Client: The target is a DUF3343 domain-containing protein from Tissierellia bacterium.

Target sequence: MKTYIVTFFTISDALIGERAAKEMELDARLIPVPREISTGCGICLKMKTDAPEKFLETLKREDAEAQACLEWEEGME

Starting nanobody: QVQLQESGGGLVQAGGSLRLSCAVSGIPPSTYHMYWYRQAPGKQRELVAIIFSGGGTRYADSAKGRFTISRDNTKNTVYLQMDNLKPEDTAVYYCNAVVGLTRYWGQGTQVTVSS

Co-folded model of the target and the binder:
Amino acid sequence: MKTYIVTFFTISDALIGERAAKEMELDARLIPVPREISTGCGICLKMKTDAPEKFLETLKREDAEAQACLEWEEGME
Amino acid sequence: QVQLQESGGGLVQAGGSLRLSCAVSGIPPSTYHMYWYRQAPGKQRELVAIIFSGGGTRYADSAKGRFTISRDNTKNTVYLQMDNLKPEDTAVYYCNAVVGLTRYWGQGTQVTVSS
């Protein structure tokens, strides 16, 4: 499993993303966008998964869209 | 058309240094995040370092203190300076540019560190 940061264009899409991740039983939570990224709507979804593409597909089916899906390794600084 | 070309790999003795380059064409500088990955034979590809479009950086624990990622926007090129190289750093190193949900990959450059 790898950790991903998913950023969104809007807070509404981020909330849809959190709901979708819970429905898929993913280990995921909303967090403030990390300072290193410096752009986005201010919140993002941090999730651990083997298949981020399945999450992105589910998000599209619910009429929301991620801005980016970035690999985010735990322990990196 | 987007292209990423790695260069700077080679054979080096343990304790030595190499500077990898990833020359980017087809996307403007500072509009993409750049990842360096490496993959040793029989192992999973692992993330080494990131430079975000805004300049922030992150390093894997294995690279921290020895490797430095940087960007030269005038040349649209990202560098990975690798110091104090160890045999376990032997791998093919790949650059990966990320624009939104799209990823572009280079073909890789071999780094071999002999003891």

Consultant: Every structure and effect discussed here is a prediction, with no binding measurements behind it.

Client: Numbering each chain sequentially, the first candidate is R58I in the binder's CDR2. How does it fare?

Consultant: The modelled interface deteriorates sharply. R58 lies against target E36 and W72, forms a salt bridge with E36 and hydrogen-bonds to the E73 backbone. Isoleucine's side chain can make neither polar interaction, which may be why no reliable binding pose emerges.

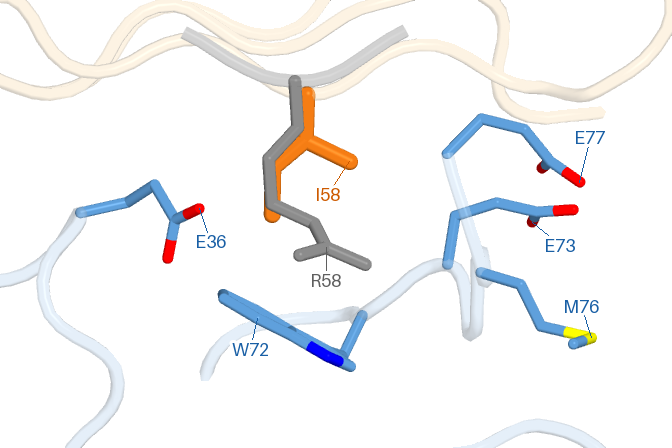
R58I near target E36, W72 and E73, with the old side chain gray, the new one orange and target residues blue. The close-ups each come from a single predicted structure, whose polar contacts are dashed; the text goes by what most predictions agree on, which may be fewer bonds.

Client: What about G56A, also in CDR2?

Consultant: It is predicted to be beneficial and joins the working design. Glycine only grazes target E36, whereas alanine rests against it. The added methyl plausibly fills a small gap, although binder R58 loses its bond to the target's E73 backbone.

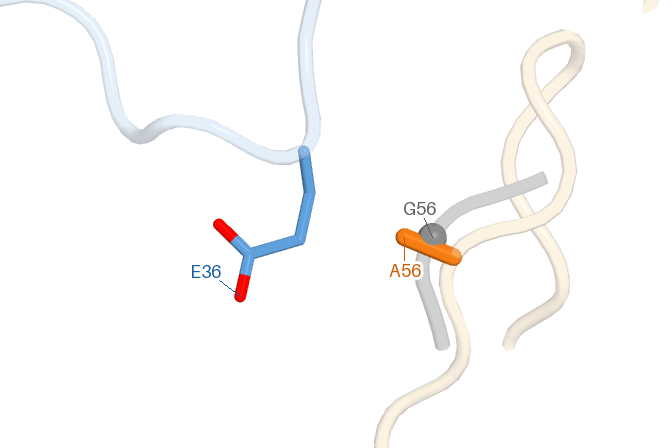
G56A beside target E36.

Client: And G54Q in the same loop?

Consultant: That is predicted to be neutral, so G54 stays. The glycine has no lasting contact, and glutamine merely brushes target R35, E36 and S38, apparently too lightly to matter.

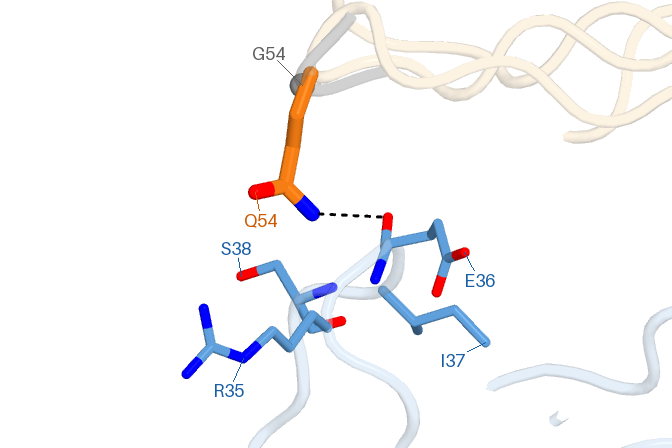
G54Q with target R35, E36, I37 and S38.

Client: What does Y59N do, further along CDR2?

Consultant: The modelled interface holds level, and the change is not kept. A backbone-to-backbone hydrogen bond with target E77 gives way to glancing contact with M76 and E77, suggesting that this bond is dispensable here.

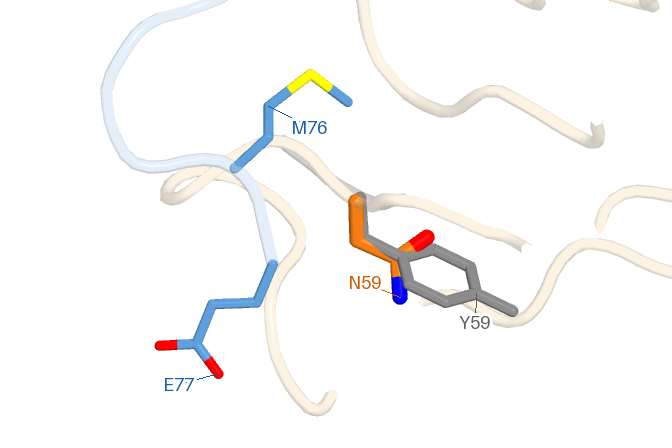
Y59N near target M76 and E77.

Client: Suppose CDR2 and CDR3 change together, with R58G/G100D?

Consultant: The pair is predicted to be strongly deleterious, with no dependable pose. Glycine removes R58's salt bridge to target E36, its packing against W72 and M76, and its bond to the M76 backbone. Aspartate adds charge where G100 skims target Q67, A68 and C69. Either change could be responsible.

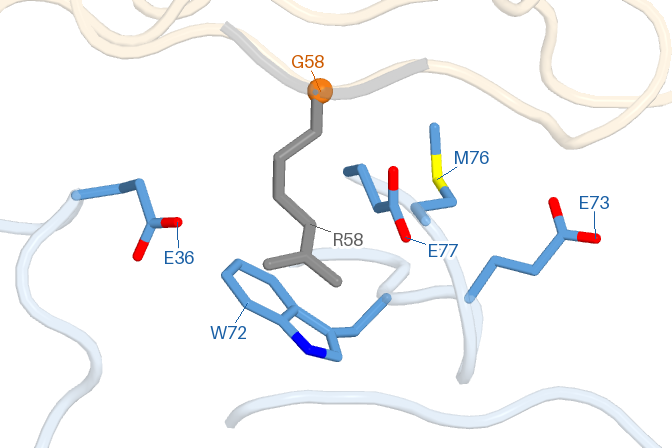
R58G overlaid on the earlier design's pose, with target E36, W72 and M76.

Client: How about L101F in CDR3?

Consultant: It is predicted to be very harmful. L101 nestles against target L56 and the stretch from A66 to C69, but with phenylalanine the binder cannot be placed confidently. The rigid ring is probably too bulky for that patch.

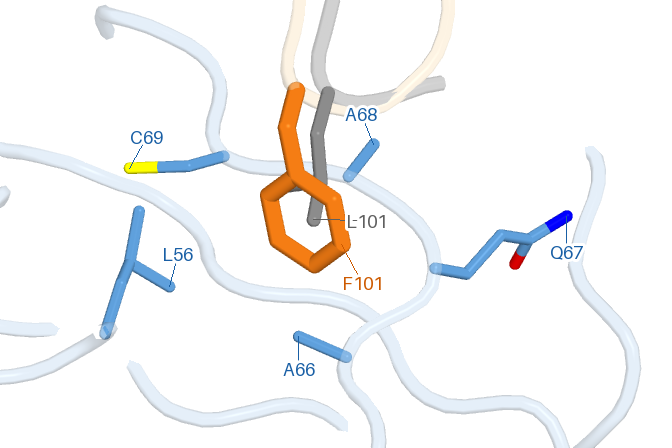
L101F among target L56 and A66 to C69.

Client: And trimming a CDR2 side chain with I50V?

Consultant: The modelled interface improves, so the working design becomes I50V/G56A. I50 leans on target M76, while valine has no stable target contact. Meanwhile, binder R58 regains its bond to the target's E73 backbone, so the smaller residue may let its neighbours settle better.

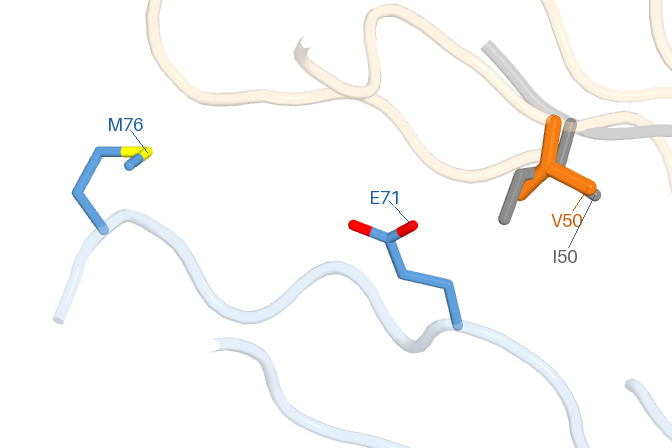
I50V near target E71 and M76.

Client: What happens with two aromatics, H33F/R58F?

Consultant: The modelled interface deteriorates severely, leaving no trustworthy pose. H33 in CDR1 sits against target L70, and R58 makes polar links to target E36 and E73 that phenylalanine cannot. Losing arginine may be explanation enough, so the effect of H33F is unknown.

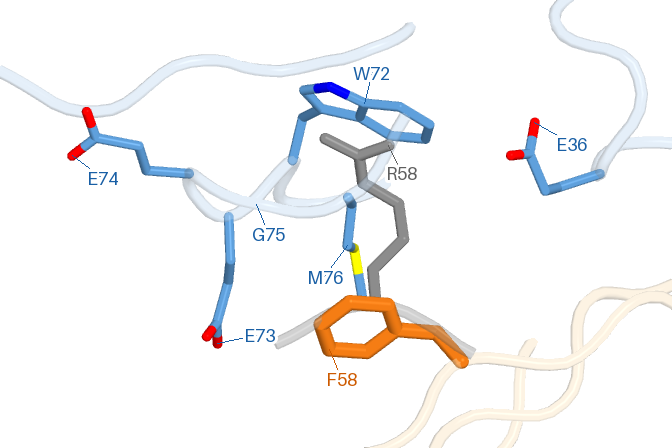
R58F with target E36, W72 and E73.

Client: Does L101I make a difference?

Consultant: It is predicted to be harmless but brings no gain, so L101 remains. In the working design, leucine covers target A66 to C69, whereas isoleucine meets target L56 and A68. An aliphatic residue of equal size seems to serve equally well.

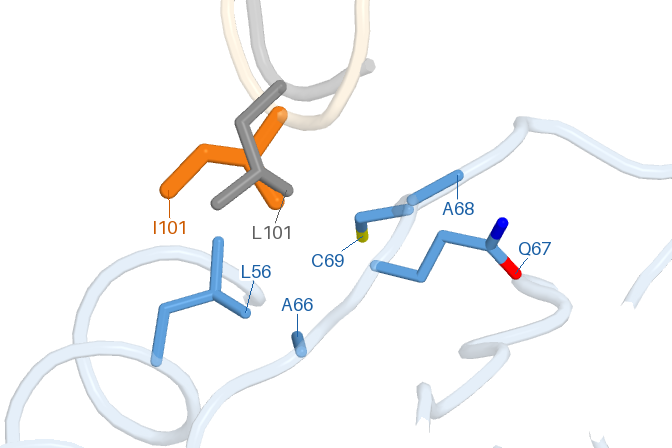
L101I beside target L56 and A66 to C69.

Client: What about R58G/G100F?

Consultant: This candidate is predicted to be highly deleterious. F100 gains packing against target F9 and Q67, and binder V50 reaches target M76. However, G58 only grazes M76, and arginine's contacts with target E36, W72 and E73 vanish. New hydrophobic contacts do not guarantee a better interface.

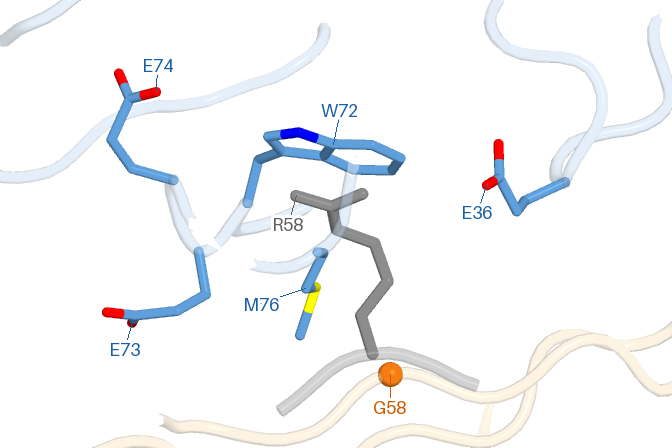
R58G with target E36, W72, E73 and M76.

Client: And H33W/G100S?

Consultant: Together they are predicted to be very harmful, and no convincing pose remains. Tryptophan may crowd target L70, where histidine rests. Serine may disturb the close approach of G100 to target Q67 through C69. The two effects cannot be separated.

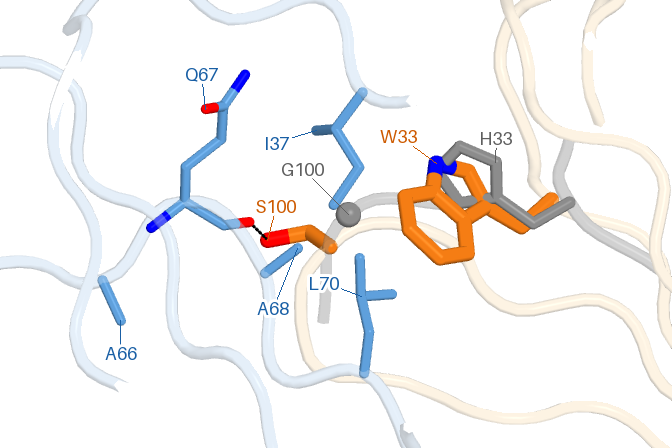
H33W/G100S near target I37, Q67, A68 and L70.

Client: What does G100I do by itself?

Consultant: The modelled interface deteriorates greatly. Glycine's light touch on target Q67 to C69 gives way to a complex with no settled pose. A branched side chain may not fit beside that strand, or the loop may need glycine's backbone freedom.

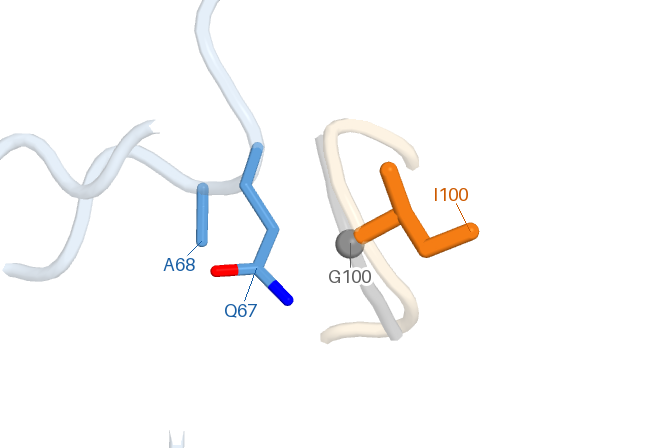
G100I beside target Q67 and A68.

Client: How does R58N/R103Y fare?

Consultant: It is predicted to be strongly deleterious. N58 contacts target M76 but lacks arginine's interactions with E36, W72 and E73. In CDR3, Y103 preserves R103's hydrogen bond to the target's C69 backbone. That points toward position 58, without clearing R103Y.

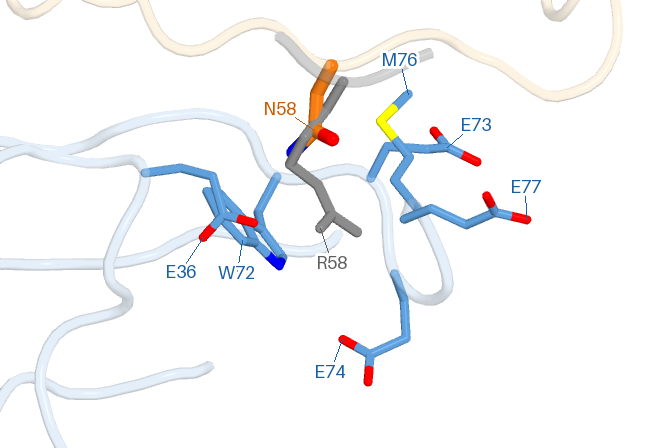
R58N near target E36, W72, E73 and M76.

Client: And two valines, Y59V/L101V?

Consultant: The modelled interface improves, and both enter the working design. Where Y59 only brushes target E73, V59 makes a backbone-to-backbone bond with target E77. V101 meets target L56 and A68 in place of leucine's spread from A66 to C69. Binder L47 and F52 gain packing against target M76 and L70 respectively, while R58 loses its salt bridge to target E36. The binder seems to shift its seating, and neither change can take sole credit.

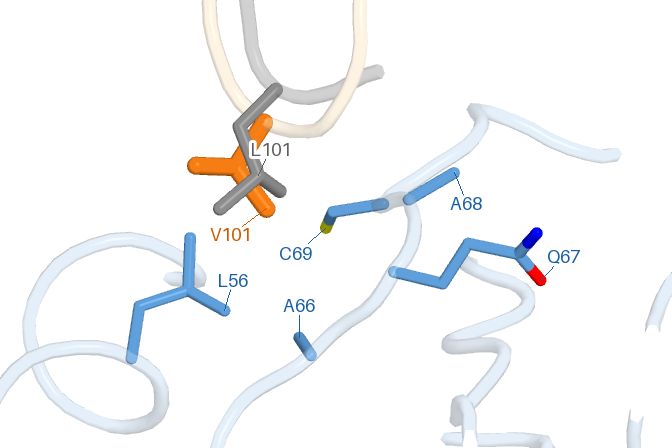
L101V with target L56 and A66 to C69.

Client: What does G54Q do on this background?

Consultant: Again it is predicted to be neutral and is left out. Glutamine now rests against target S38, where glycine makes no stable contact, but that appears to add little.

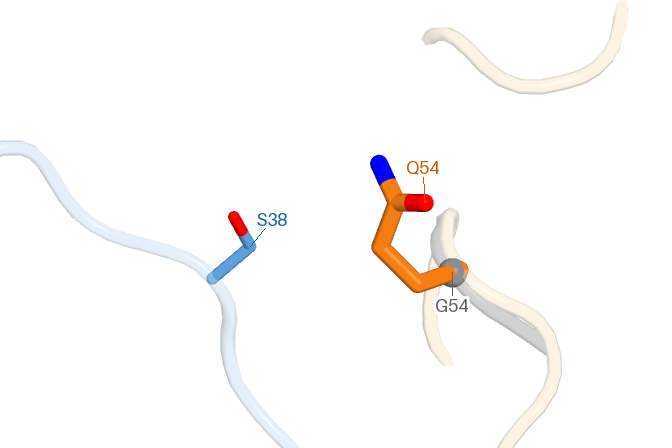
G54Q beside target S38.

Client: And R58F alone?

Consultant: That is predicted to be severely harmful, with no reliable pose. Here R58 lies along target W72, M76 and E77 and hydrogen-bonds to the E73 and M76 backbones. With the salt bridge already absent, the result suggests that arginine's reach and hydrogen bonding matter in themselves.

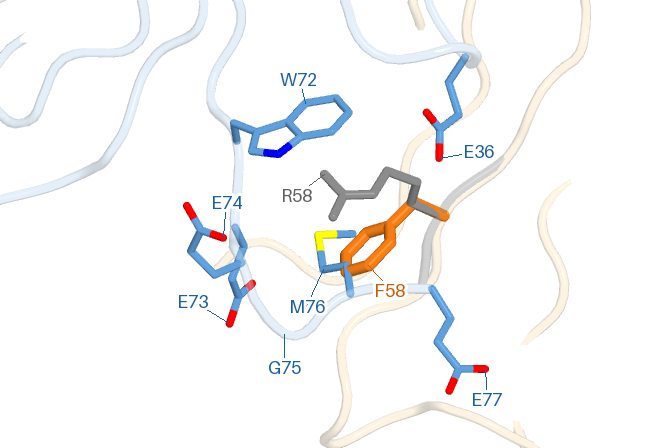
R58F overlaid on the earlier design's pose, with target E36 and W72 to E77.

Client: What about F52A/R103L?

Consultant: The modelled interface deteriorates drastically, and the pose becomes uncertain. Alanine removes the CDR2 ring that spans target E36, I37, L70 and W72. Leucine replaces the arginine bonded to the target's C69 backbone. Either loss could contribute.

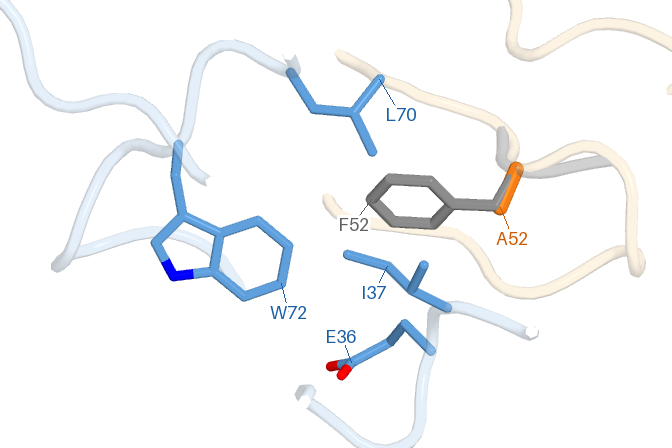
F52A overlaid on the earlier design's pose, with target E36, I37, L70 and W72.

Client: How does G100L compare with the working design?

Consultant: It is predicted to be harmful. Like glycine, leucine only skims target Q67 to C69, adding just a faint touch on F9. These contacts do not explain the decline, though a loop that prefers glycine would fit every candidate changed here.

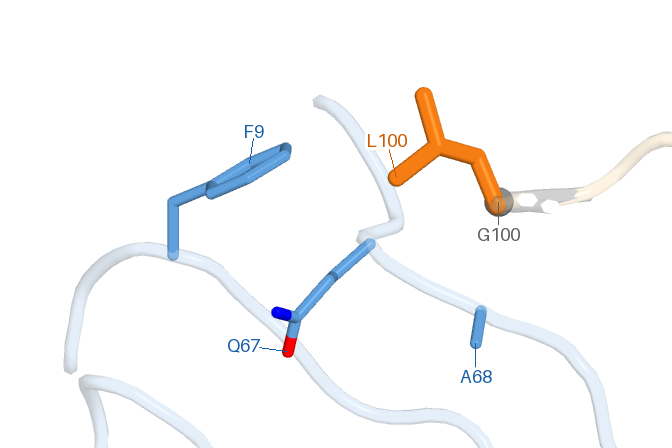
G100L near target F9, Q67 and A68.

Client: And V59Y/T102S?

Consultant: The modelled interface deteriorates, so neither is kept. Y59 retains the backbone bond to target E77, and CDR3 position 102 has no stable target contact before or after. Binder R58 even recovers its salt bridge to target E36, so the contacts leave this outcome unexplained.

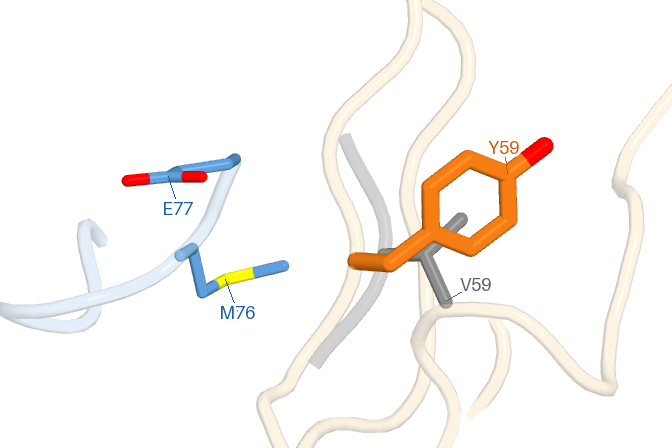
V59Y beside target M76 and E77.

Client: Which design comes out best overall?

Consultant: I50V/G56A/Y59V/L101V. Its modelled interface improves greatly on the start, and the predicted interface is moderately confident.

Final sequence: QVQLQESGGGLVQAGGSLRLSCAVSGIPPSTYHMYWYRQAPGKQRELVAVIFSGGATRVADSAKGRFTISRDNTKNTVYLQMDNLKPEDTAVYYCNAVVGVTRYWGQGTQVTVSS

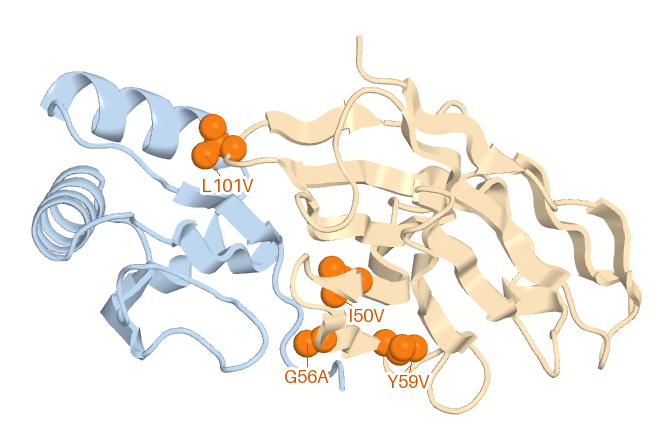
The final complex, with the target pale blue, the binder pale orange and the side chains of I50V/G56A/Y59V/L101V as orange spheres.

Client: So what does this target want from a binder?

Consultant: The predictions favor a binder that follows the target's Q67 to E71 strand and the loop after it, combining packing with hydrogen bonds to the target backbone. Arginine at binder position 58 is the clearest preference. Every candidate replacing it fares far worse, although its salt bridge to target E36 appears optional.

In the best model, binder F52 spans target E36, I37, L70 and W72, and binder H33 also covers L70. Binder Y35 and Y37 hydrogen-bond to target E71, R103 bonds to target C69, and K64 pairs with target E77. None of these binder residues is changed alone, so their individual importance is inferred.

Elsewhere on the binder, the predictions favor compact side chains: valine at 50, alanine at 56, and valines at 59 and 101 as a pair. Glutamine at 54 adds nothing. They argue against replacing R58, putting phenylalanine at 101, or adding bulk at G100, however lightly that glycine touches the target.